Interviewer: The target is a DUF2251 domain-containing protein from Undibacterium: MNEPLFLTEYHATSHRNVVVVDEGSSVWCYLTEPNGDNPIADCWLLNTIEAPENLDDFGSSESAPPATRRYVSDAAKRALPSEESIKFLWSKDGESVAVYIGQELLGFIAHNIPRGFSTNLREEGPFGSPLDRELFSMLFM

The starting nanobody, numbered sequentially along its chain, is: QVQLQESGGGLVQAGGSLRLSCAASGSTISGKMMTWYRQAPGKQREWVATMRSANSIAYASSVEGRFTLSRDNAKNTVYLQMNSLKPEDTAVYYCNLYTGGASYWGQGTQVTVSS

Predicted complex (target, then binder):
């Protein structure tokens, strides 16, 4: 029924991979260094649980945490998406990448900015920044 | 038991610099999410900077370009170098470690920036 979500895509120009991973209570996106597996940036995409108030006694393993209630919009909790529903849009140079579920943009990683920009964050914080439409347009249009 | 101890706070003139330290015991910090927050009297706790498990470092826009977060795994310590300090940086600074599904906090260190 629920297979682990671990989806990758390689970009031939930049030699980078994008990786989308179910971390247990949340789904995160990672962008790797060229010709390697080491992530250099990340982007929180969604929680699979209701956003907790804090992480002081959350009880999950060492996986990346869910985003907490202060930072998320109402739409942050989602069912775990299927791999087929996930699509990537790369910038022309392959240095930036955006993640869609169906036709909905969930977030993106911009070149040389290690924090992600996420549709369902309402405040900058330890989980990333709210979506920046102007930056998105500059990188992907 | 996981314990965090902040140090390096103090009084400094505007434009000055301070380096905060957060030494951890009872857990290694390598590869783990370490965060600095700050809280001025009567205000909500504010995010300052995070070193994430993906080995990336992010800063709040209010401190980007002035503050630098680093980690010394051999000393099990994270550092916050604060340059070009402003009176609005005055706050108690707290270090946080997320490990084993829980957050751990230090007691905080006071930073006061006079004009």
């Amino acid at each position: 029924m629920n297979e682990p979500l671990f989806l990758t895509e390689y970009h031939a120009t930049s030699h980078r991979n994008v990786v989308v991973v179910d971390e247990g209570s949340s789904v995160w996106c990672y962008l790797t260094e060229p010709n390697g597996d080491n992530p250099i940036a990340d982007c929180w995409l969604l929680n699979t649980i209701e956003a907790p108030e804090n992480l002081d006694d959350f009880g999950s393993s060492e996986s990346a945490p869910p985003a907490t209630r202060r930072y998320v919009s109402d739409a942050a909790k989602r069912a775990l998406p299927s791999e087929e529903s996930i699509k990537f849009l790369w910038s022309k140079d392959g240095e930036s990448v955006a993640v869609y579920i169906g036709q909905e943009l969930l977030g993106f990683i911009a070149h040389n900015i290690p924090r992600g920009f996420s549709t369902n964050l309402r405040e900058e914080g330890p989980f990333g920044s709210p979506l920046d439409r102007e930056l998105f347009s500059m990188l992907f249009m | 038991q996981v314990q965090l101890q902040e140090s390096g706070g103090g009084l400094v003139q505007a434009g000055g610099s301070l380096r905060l330290s957060c030494a951890a015991s009872g857990s290694t910090i390598s590869g783990k999410m370490m965060t600095w927050y700050r809280q001025a009297p009567g205000k909500q706790r504010e995010w300052v900077a995070t070193m994430r498990s993906a080995n990336s470092i992010a800063y709040a826009s209010s401190v980007e370009g002035r503050f630098t977060l680093s980690r010394d795994n051999a000393k099990n310590t994270v550092y916050l170098q604060m340059n070009s300090l402003k009176p609005e940086d005055t706050a108690v600074y707290y270090c946080n470690l997320y490990t084993g599904g829980a957050s751990y906090w230090g007691q905080g260190t006071q930073v006061t920036v006079s004009s």

Designer: All structures and effects on binding here are computed predictions, presumably reasonable guesses but not measurements.

Interviewer: Is binding diminished in the binder variant with K to A at position 32 and M to Q at position 33?

Designer: Yes, predicted binding is diminished, so the starting design remains the running best. In the binder's CDR1, K32 only grazes target E62, while M33 rests against target P65 and P126. The variant cannot be placed reliably. Polar glutamine may suit those proline rings less well than methionine does, but the two substitutions cannot be separated.

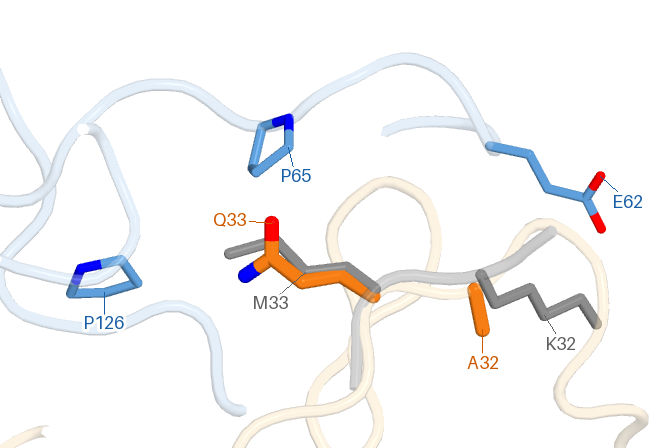
K to A at position 32 and M to Q at position 33 are laid onto the earlier pose, with old side chains gray, new ones orange, and target E62, P65 and P126 blue. Dashes in these pictures mark polar contacts in a single prediction; some don't hold up in repeat predictions, and the text doesn't count them.

Interviewer: Is binding better after K to H at position 32, or not?

Designer: Not better; it is predicted to be about unchanged, and the running best stays. Lysine's faint touch on target E62 gives way to a histidine with no lasting contact, which suggests that K32 contributes little in this design.

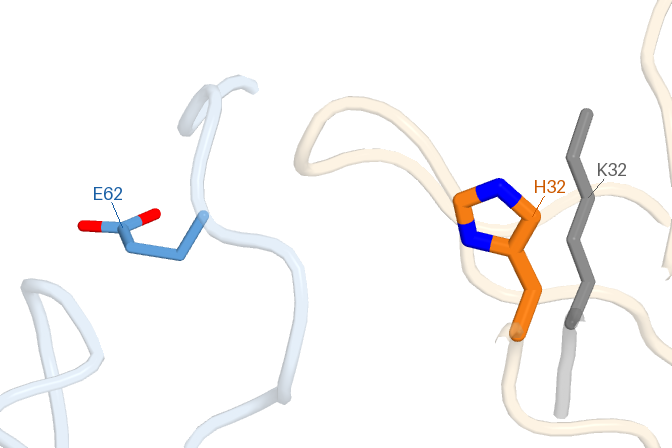
K to H at position 32 is shown with target E62.

Interviewer: Does A to P at position 54, with N to G at position 55, tend to improve or spoil binding?

Designer: It tends to improve predicted binding, and this variant becomes the running best. Neither old CDR2 residue touches the target consistently. Now P54 brushes target P39 and I40, and G55 brushes I40. Such light contacts explain little. Proline restricts the backbone and glycine permits unusual turns, so together they may favor a suitable loop shape.

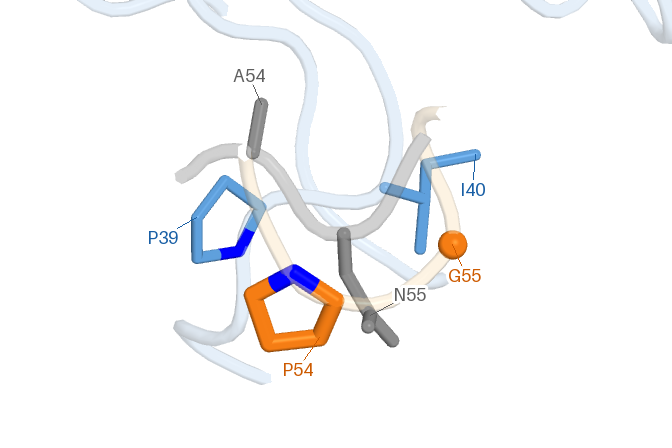
A to P at position 54 and N to G at position 55 appear with target P39 and I40, the old binder laid onto the new pose.

Interviewer: Would you expect P to V at position 54, with G to K at position 55, to destabilise the complex?

Designer: Yes, the complex is predicted to be destabilised, so neither is kept. V54 sits against target Y30, P39 and D42, a fuller contact than proline makes, while K55 loses glycine's touch on target I40. Binder G100 and G101 also gain backbone hydrogen bonds to target E62 and S61, respectively. These gains don't explain the decline; losing the proline and glycine turn might.

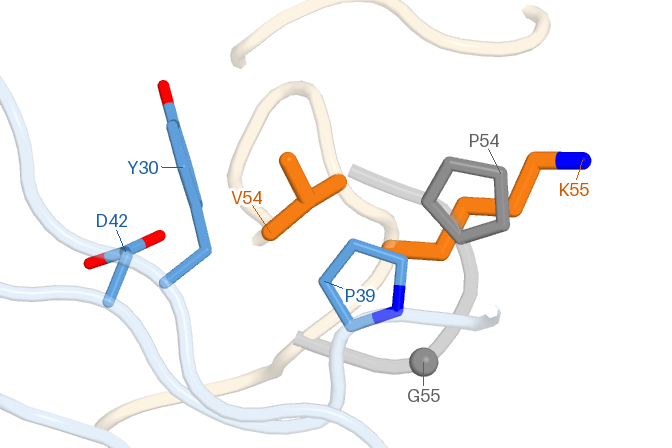
P to V at position 54 and G to K at position 55 appear with target Y30, P39 and D42, the old binder laid onto the new pose.

Interviewer: In which direction does Y to F at position 98 push binding?

Designer: Downward, in the prediction, so tyrosine stays. Y98, in CDR3, lies against target L55 and P65, and with phenylalanine the binder finds no dependable placement. Only the hydroxyl is removed, so it seems to matter. It hydrogen-bonds to target S60 in the starting design, but that bond is not evident in the running best, leaving the reason uncertain.

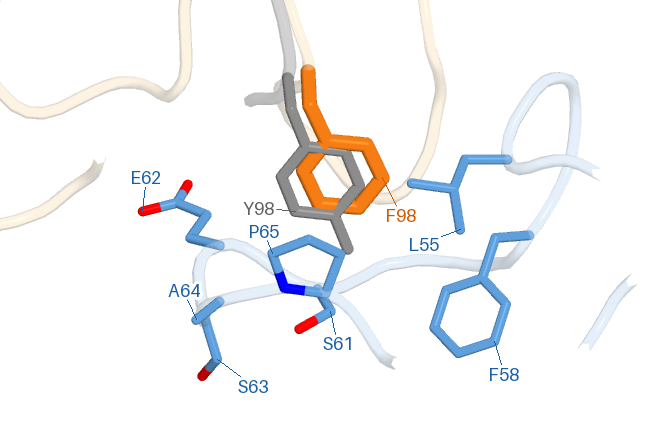
Y to F at position 98 is shown among target residues including L55, F58, E62 and P65.

Interviewer: Does T to I at position 50, with Y to R at position 98, weaken or strengthen the binder's grip?

Designer: It greatly weakens the predicted grip, and both are dropped. In the running best, T50 of CDR2 meets target P126, and Y98 covers target L55 and P65. The variant's position is too uncertain to assign contacts. Isoleucine may crowd P126, and charged arginine may be a poor replacement for a ring on nonpolar surface; either could be responsible.

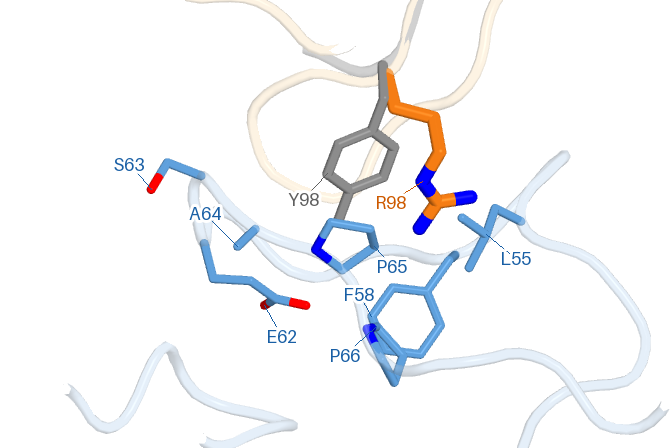
Y to R at position 98 is laid onto the earlier pose, near target L55, F58, E62 and P65.

Interviewer: Is binding diminished in the variant with P to A at position 54 and A to Y at position 58?

Designer: No, predicted binding is enhanced, making this the running best. The restored A54 settles against target P39, where proline only skims P39 and I40. At CDR2 position 58, alanine contacts just target R115; tyrosine keeps that contact, reaches target P126 and hydrogen-bonds to its backbone. That reach plausibly helps, though the credit belongs to the pair.

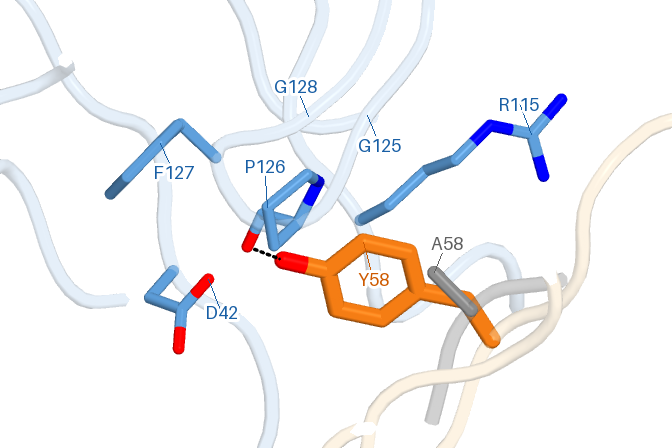
A to Y at position 58 is shown among target residues including D42, R115 and P126.

Interviewer: Is binding better after S to G at position 53 and Y to L at position 58, or not?

Designer: Not better; predicted binding is about the same, so the running best stands. S53 in CDR2 has no stable contact, while G53 lightly touches target Y30 and P39. L58 lacks tyrosine's hydrogen bond and leaves target R115, lying instead against target L55, P126 and F127. The binder sits differently, so this does not show that leucine can do tyrosine's job in place.

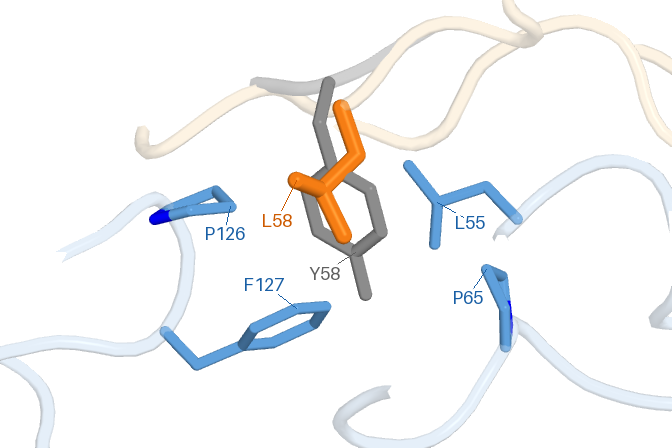
Y to L at position 58 appears with target L55, P65, P126 and F127, the old binder laid onto the new pose.

Interviewer: Does the substitution of R to N at position 52 tend to improve or spoil binding?

Designer: It tends to spoil predicted binding, so arginine is retained. R52, in CDR2, leans on target W28 and D42 and forms a salt bridge with D42. Asparagine still contacts and hydrogen-bonds to D42, and binder S56 gains a hydrogen bond to the backbone of target I40. These apparently cannot replace the charge pairing and the reach to the tryptophan.

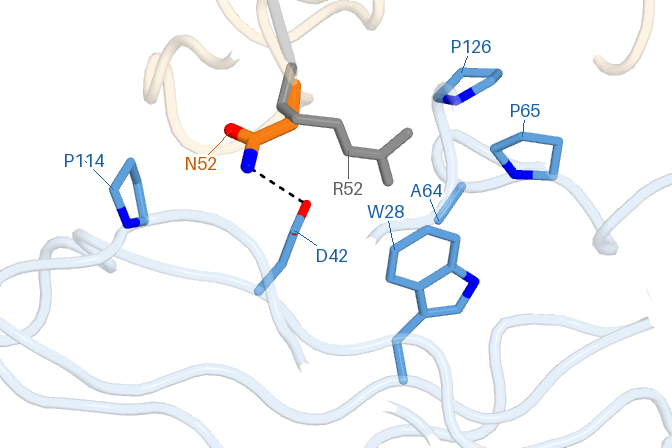
R to N at position 52 is shown among target residues including W28 and D42.

Interviewer: Would you expect Y to D at position 58 to destabilise the complex?

Designer: Yes, the modelled complex is likely destabilised, and Y58 stays. Aspartate forms a salt bridge with target R115 but gives up both the contact and the hydrogen bond with target P126. Elsewhere, binder M33 reaches target F127 and binder S56 hydrogen-bonds to target D42. A broad ring seems more useful here than a complementary charge.

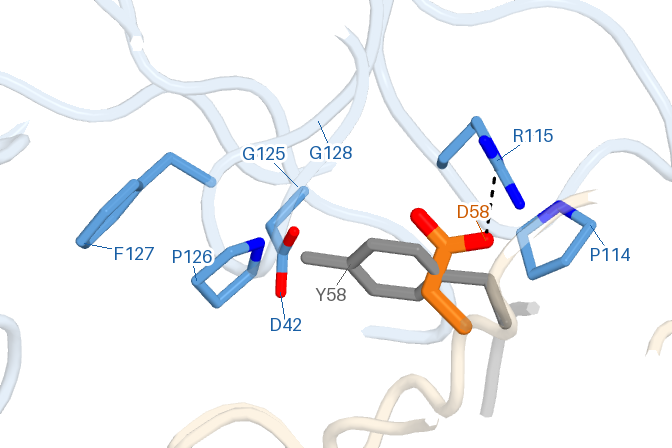
Y to D at position 58 is shown among target residues including D42, R115 and P126.

Interviewer: In which direction does T to L at position 50 push binding?

Designer: Sharply downward, by prediction, so threonine stays. T50 nestles against target P126, whereas the leucine variant has no trustworthy docking. There may be too little room for a larger side chain, or threonine's hydroxyl may matter. Both readings also fit the earlier variant carrying isoleucine here.

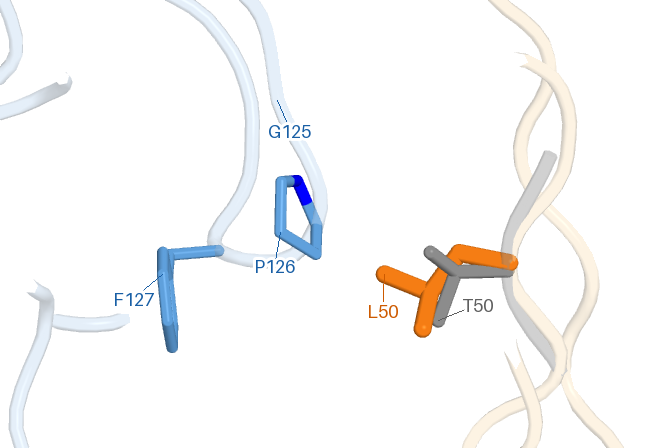
T to L at position 50 is laid onto the earlier pose, with target G125, P126 and F127.

Interviewer: Does Y to P at position 58 weaken or strengthen the grip?

Designer: It severely weakens the computed grip, and the running best is unchanged. Tyrosine spans target R115 and P126 and bonds to the latter's backbone; with proline, no reliable arrangement emerges. Proline lacks that reach and the hydroxyl, and may also distort the binder's backbone, which could explain why it fares worse than aspartate.

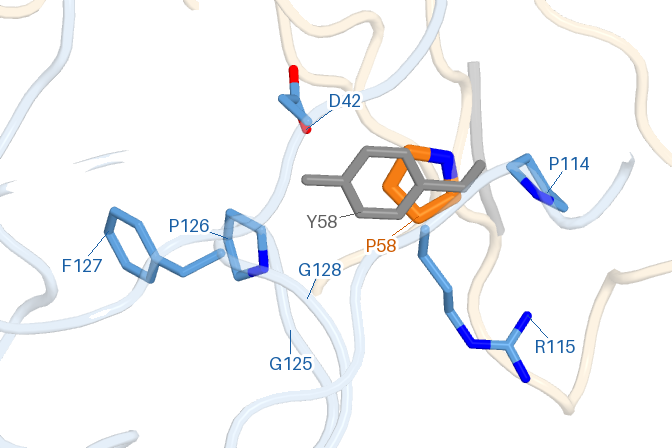
Y to P at position 58 is shown among target residues including R115, P126 and F127.

Interviewer: Is binding diminished in the variant with S to I at position 56?

Designer: No, predicted binding is greatly enhanced, and this becomes the running best. Serine at this CDR2 position contacts only target P114. Isoleucine keeps that and extends across target P39, I40, A41 and D42. Binder Y58 also trades its hydrogen bond to the target P126 backbone for one to D42, and gains contact with target D42 and P114. The branched hydrophobic side chain probably fills a largely nonpolar patch that serine leaves open.

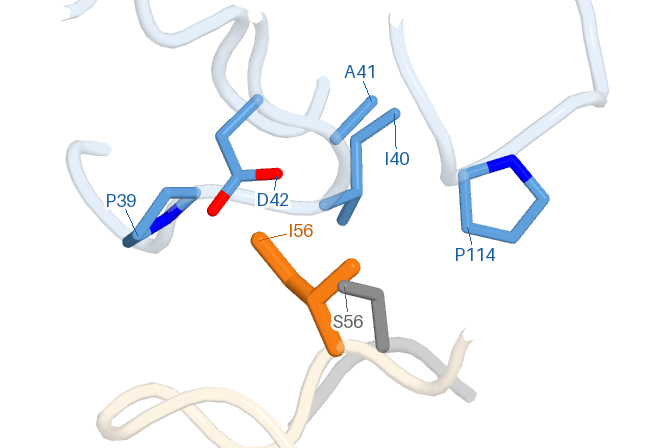
S to I at position 56 is shown with target P39, I40, A41, D42 and P114.

Interviewer: Is binding better after M to E at position 33 and Y to E at position 98, or not?

Designer: Not better. It is predicted to be far worse, and neither is kept. M33 and Y98 both contact target P65, with Y98 also on target L55. In the variant the binder shifts: E33 scarcely reaches target S61 and E62, and E98 lies near the like charge of E62. Lost nonpolar contact and charge repulsion probably both contribute.

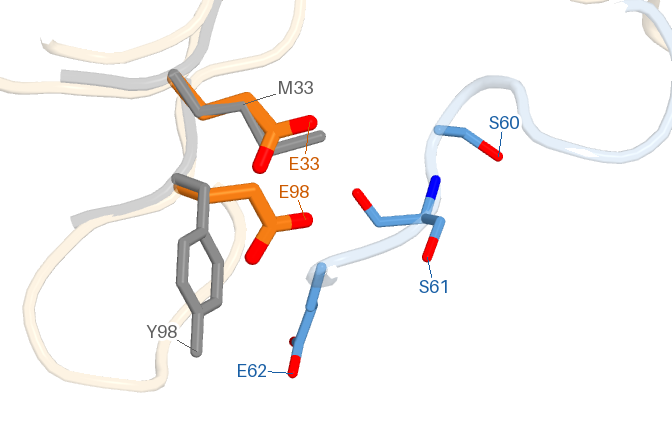
M to E at position 33 and Y to E at position 98 appear with target S60, S61 and E62, the old binder laid onto the new pose.

Interviewer: Does I to K at position 56, with A to L at position 102, tend to improve or spoil binding?

Designer: It tends to spoil predicted binding badly, so the running best holds. The binder docks differently. K56 forms a salt bridge with target D42, contacts target P126 and hydrogen-bonds to the backbone of target F127, but loses isoleucine's contacts with P39, I40, A41 and P114. In CDR3, A102 grazes target L55 and D57, while L102 makes no consistent contact. Losing the hydrophobic fit at position 56 is a plausible cause, though leucine may share the blame.

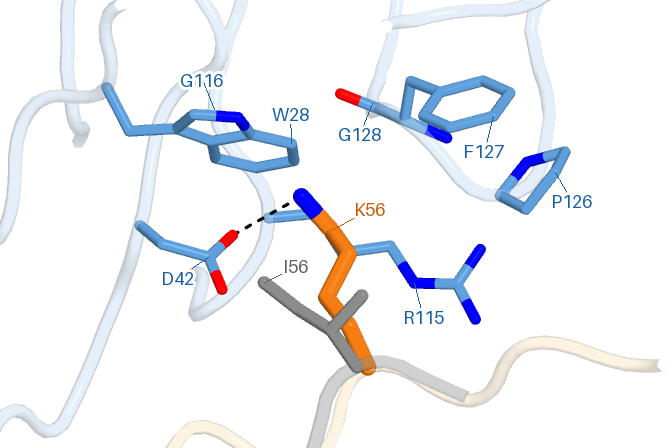
I to K at position 56 appears with target residues including D42, P126 and F127, the old binder laid onto the new pose.

Interviewer: Which design is best overall?

Designer: The one carrying N to G at position 55, S to I at position 56 and A to Y at position 58. Its predicted binding is far better than the starting design's, and its interface is modelled with confidence: QVQLQESGGGLVQAGGSLRLSCAASGSTISGKMMTWYRQAPGKQREWVATMRSAGIIYYASSVEGRFTLSRDNAKNTVYLQMNSLKPEDTAVYYCNLYTGGASYWGQGTQVTVSS

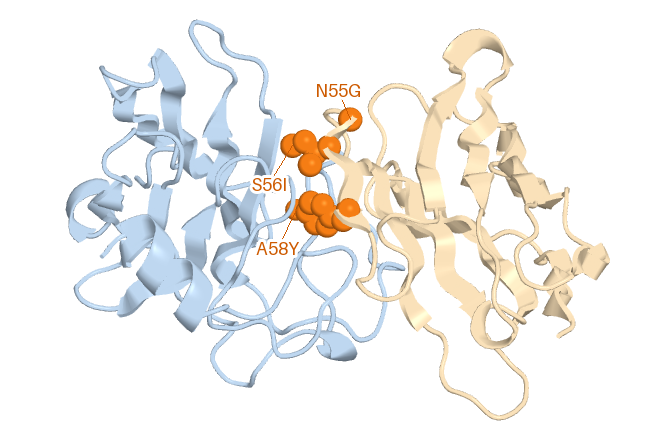
The whole final complex is shown with the target pale blue, the binder pale orange, and side chains that differ from the start as orange spheres.

Interviewer: What does this target want from a binder?

Designer: The predictions favor a CDR2 that surrounds target D42 and covers the nearby prolines. That means hydrophobic isoleucine at binder position 56, between target P39 and P114; long, positive arginine at 52, reaching D42 and W28; tyrosine at 58, bonding to D42 and lying along R115 and P126; and small threonine at 50, against P126. Glycine at 55 may help the turn, though its effect is never isolated.

Outside CDR2, they favor tyrosine at 98, hydroxyl included, on target L55 and P65, and probably nonpolar methionine at 33. Binder W47, S61, E64 and S103 add contacts with target P126, E124, R115 and L55, respectively, but their importance is untested.

The predictions disfavor extra bulk at binder position 50, asparagine at 52, and proline or aspartate at 58. Paired substitutions also argue against charges at 33, 56 and 98. A new salt bridge is no assurance of better predicted binding when it comes at the cost of a broad nonpolar contact.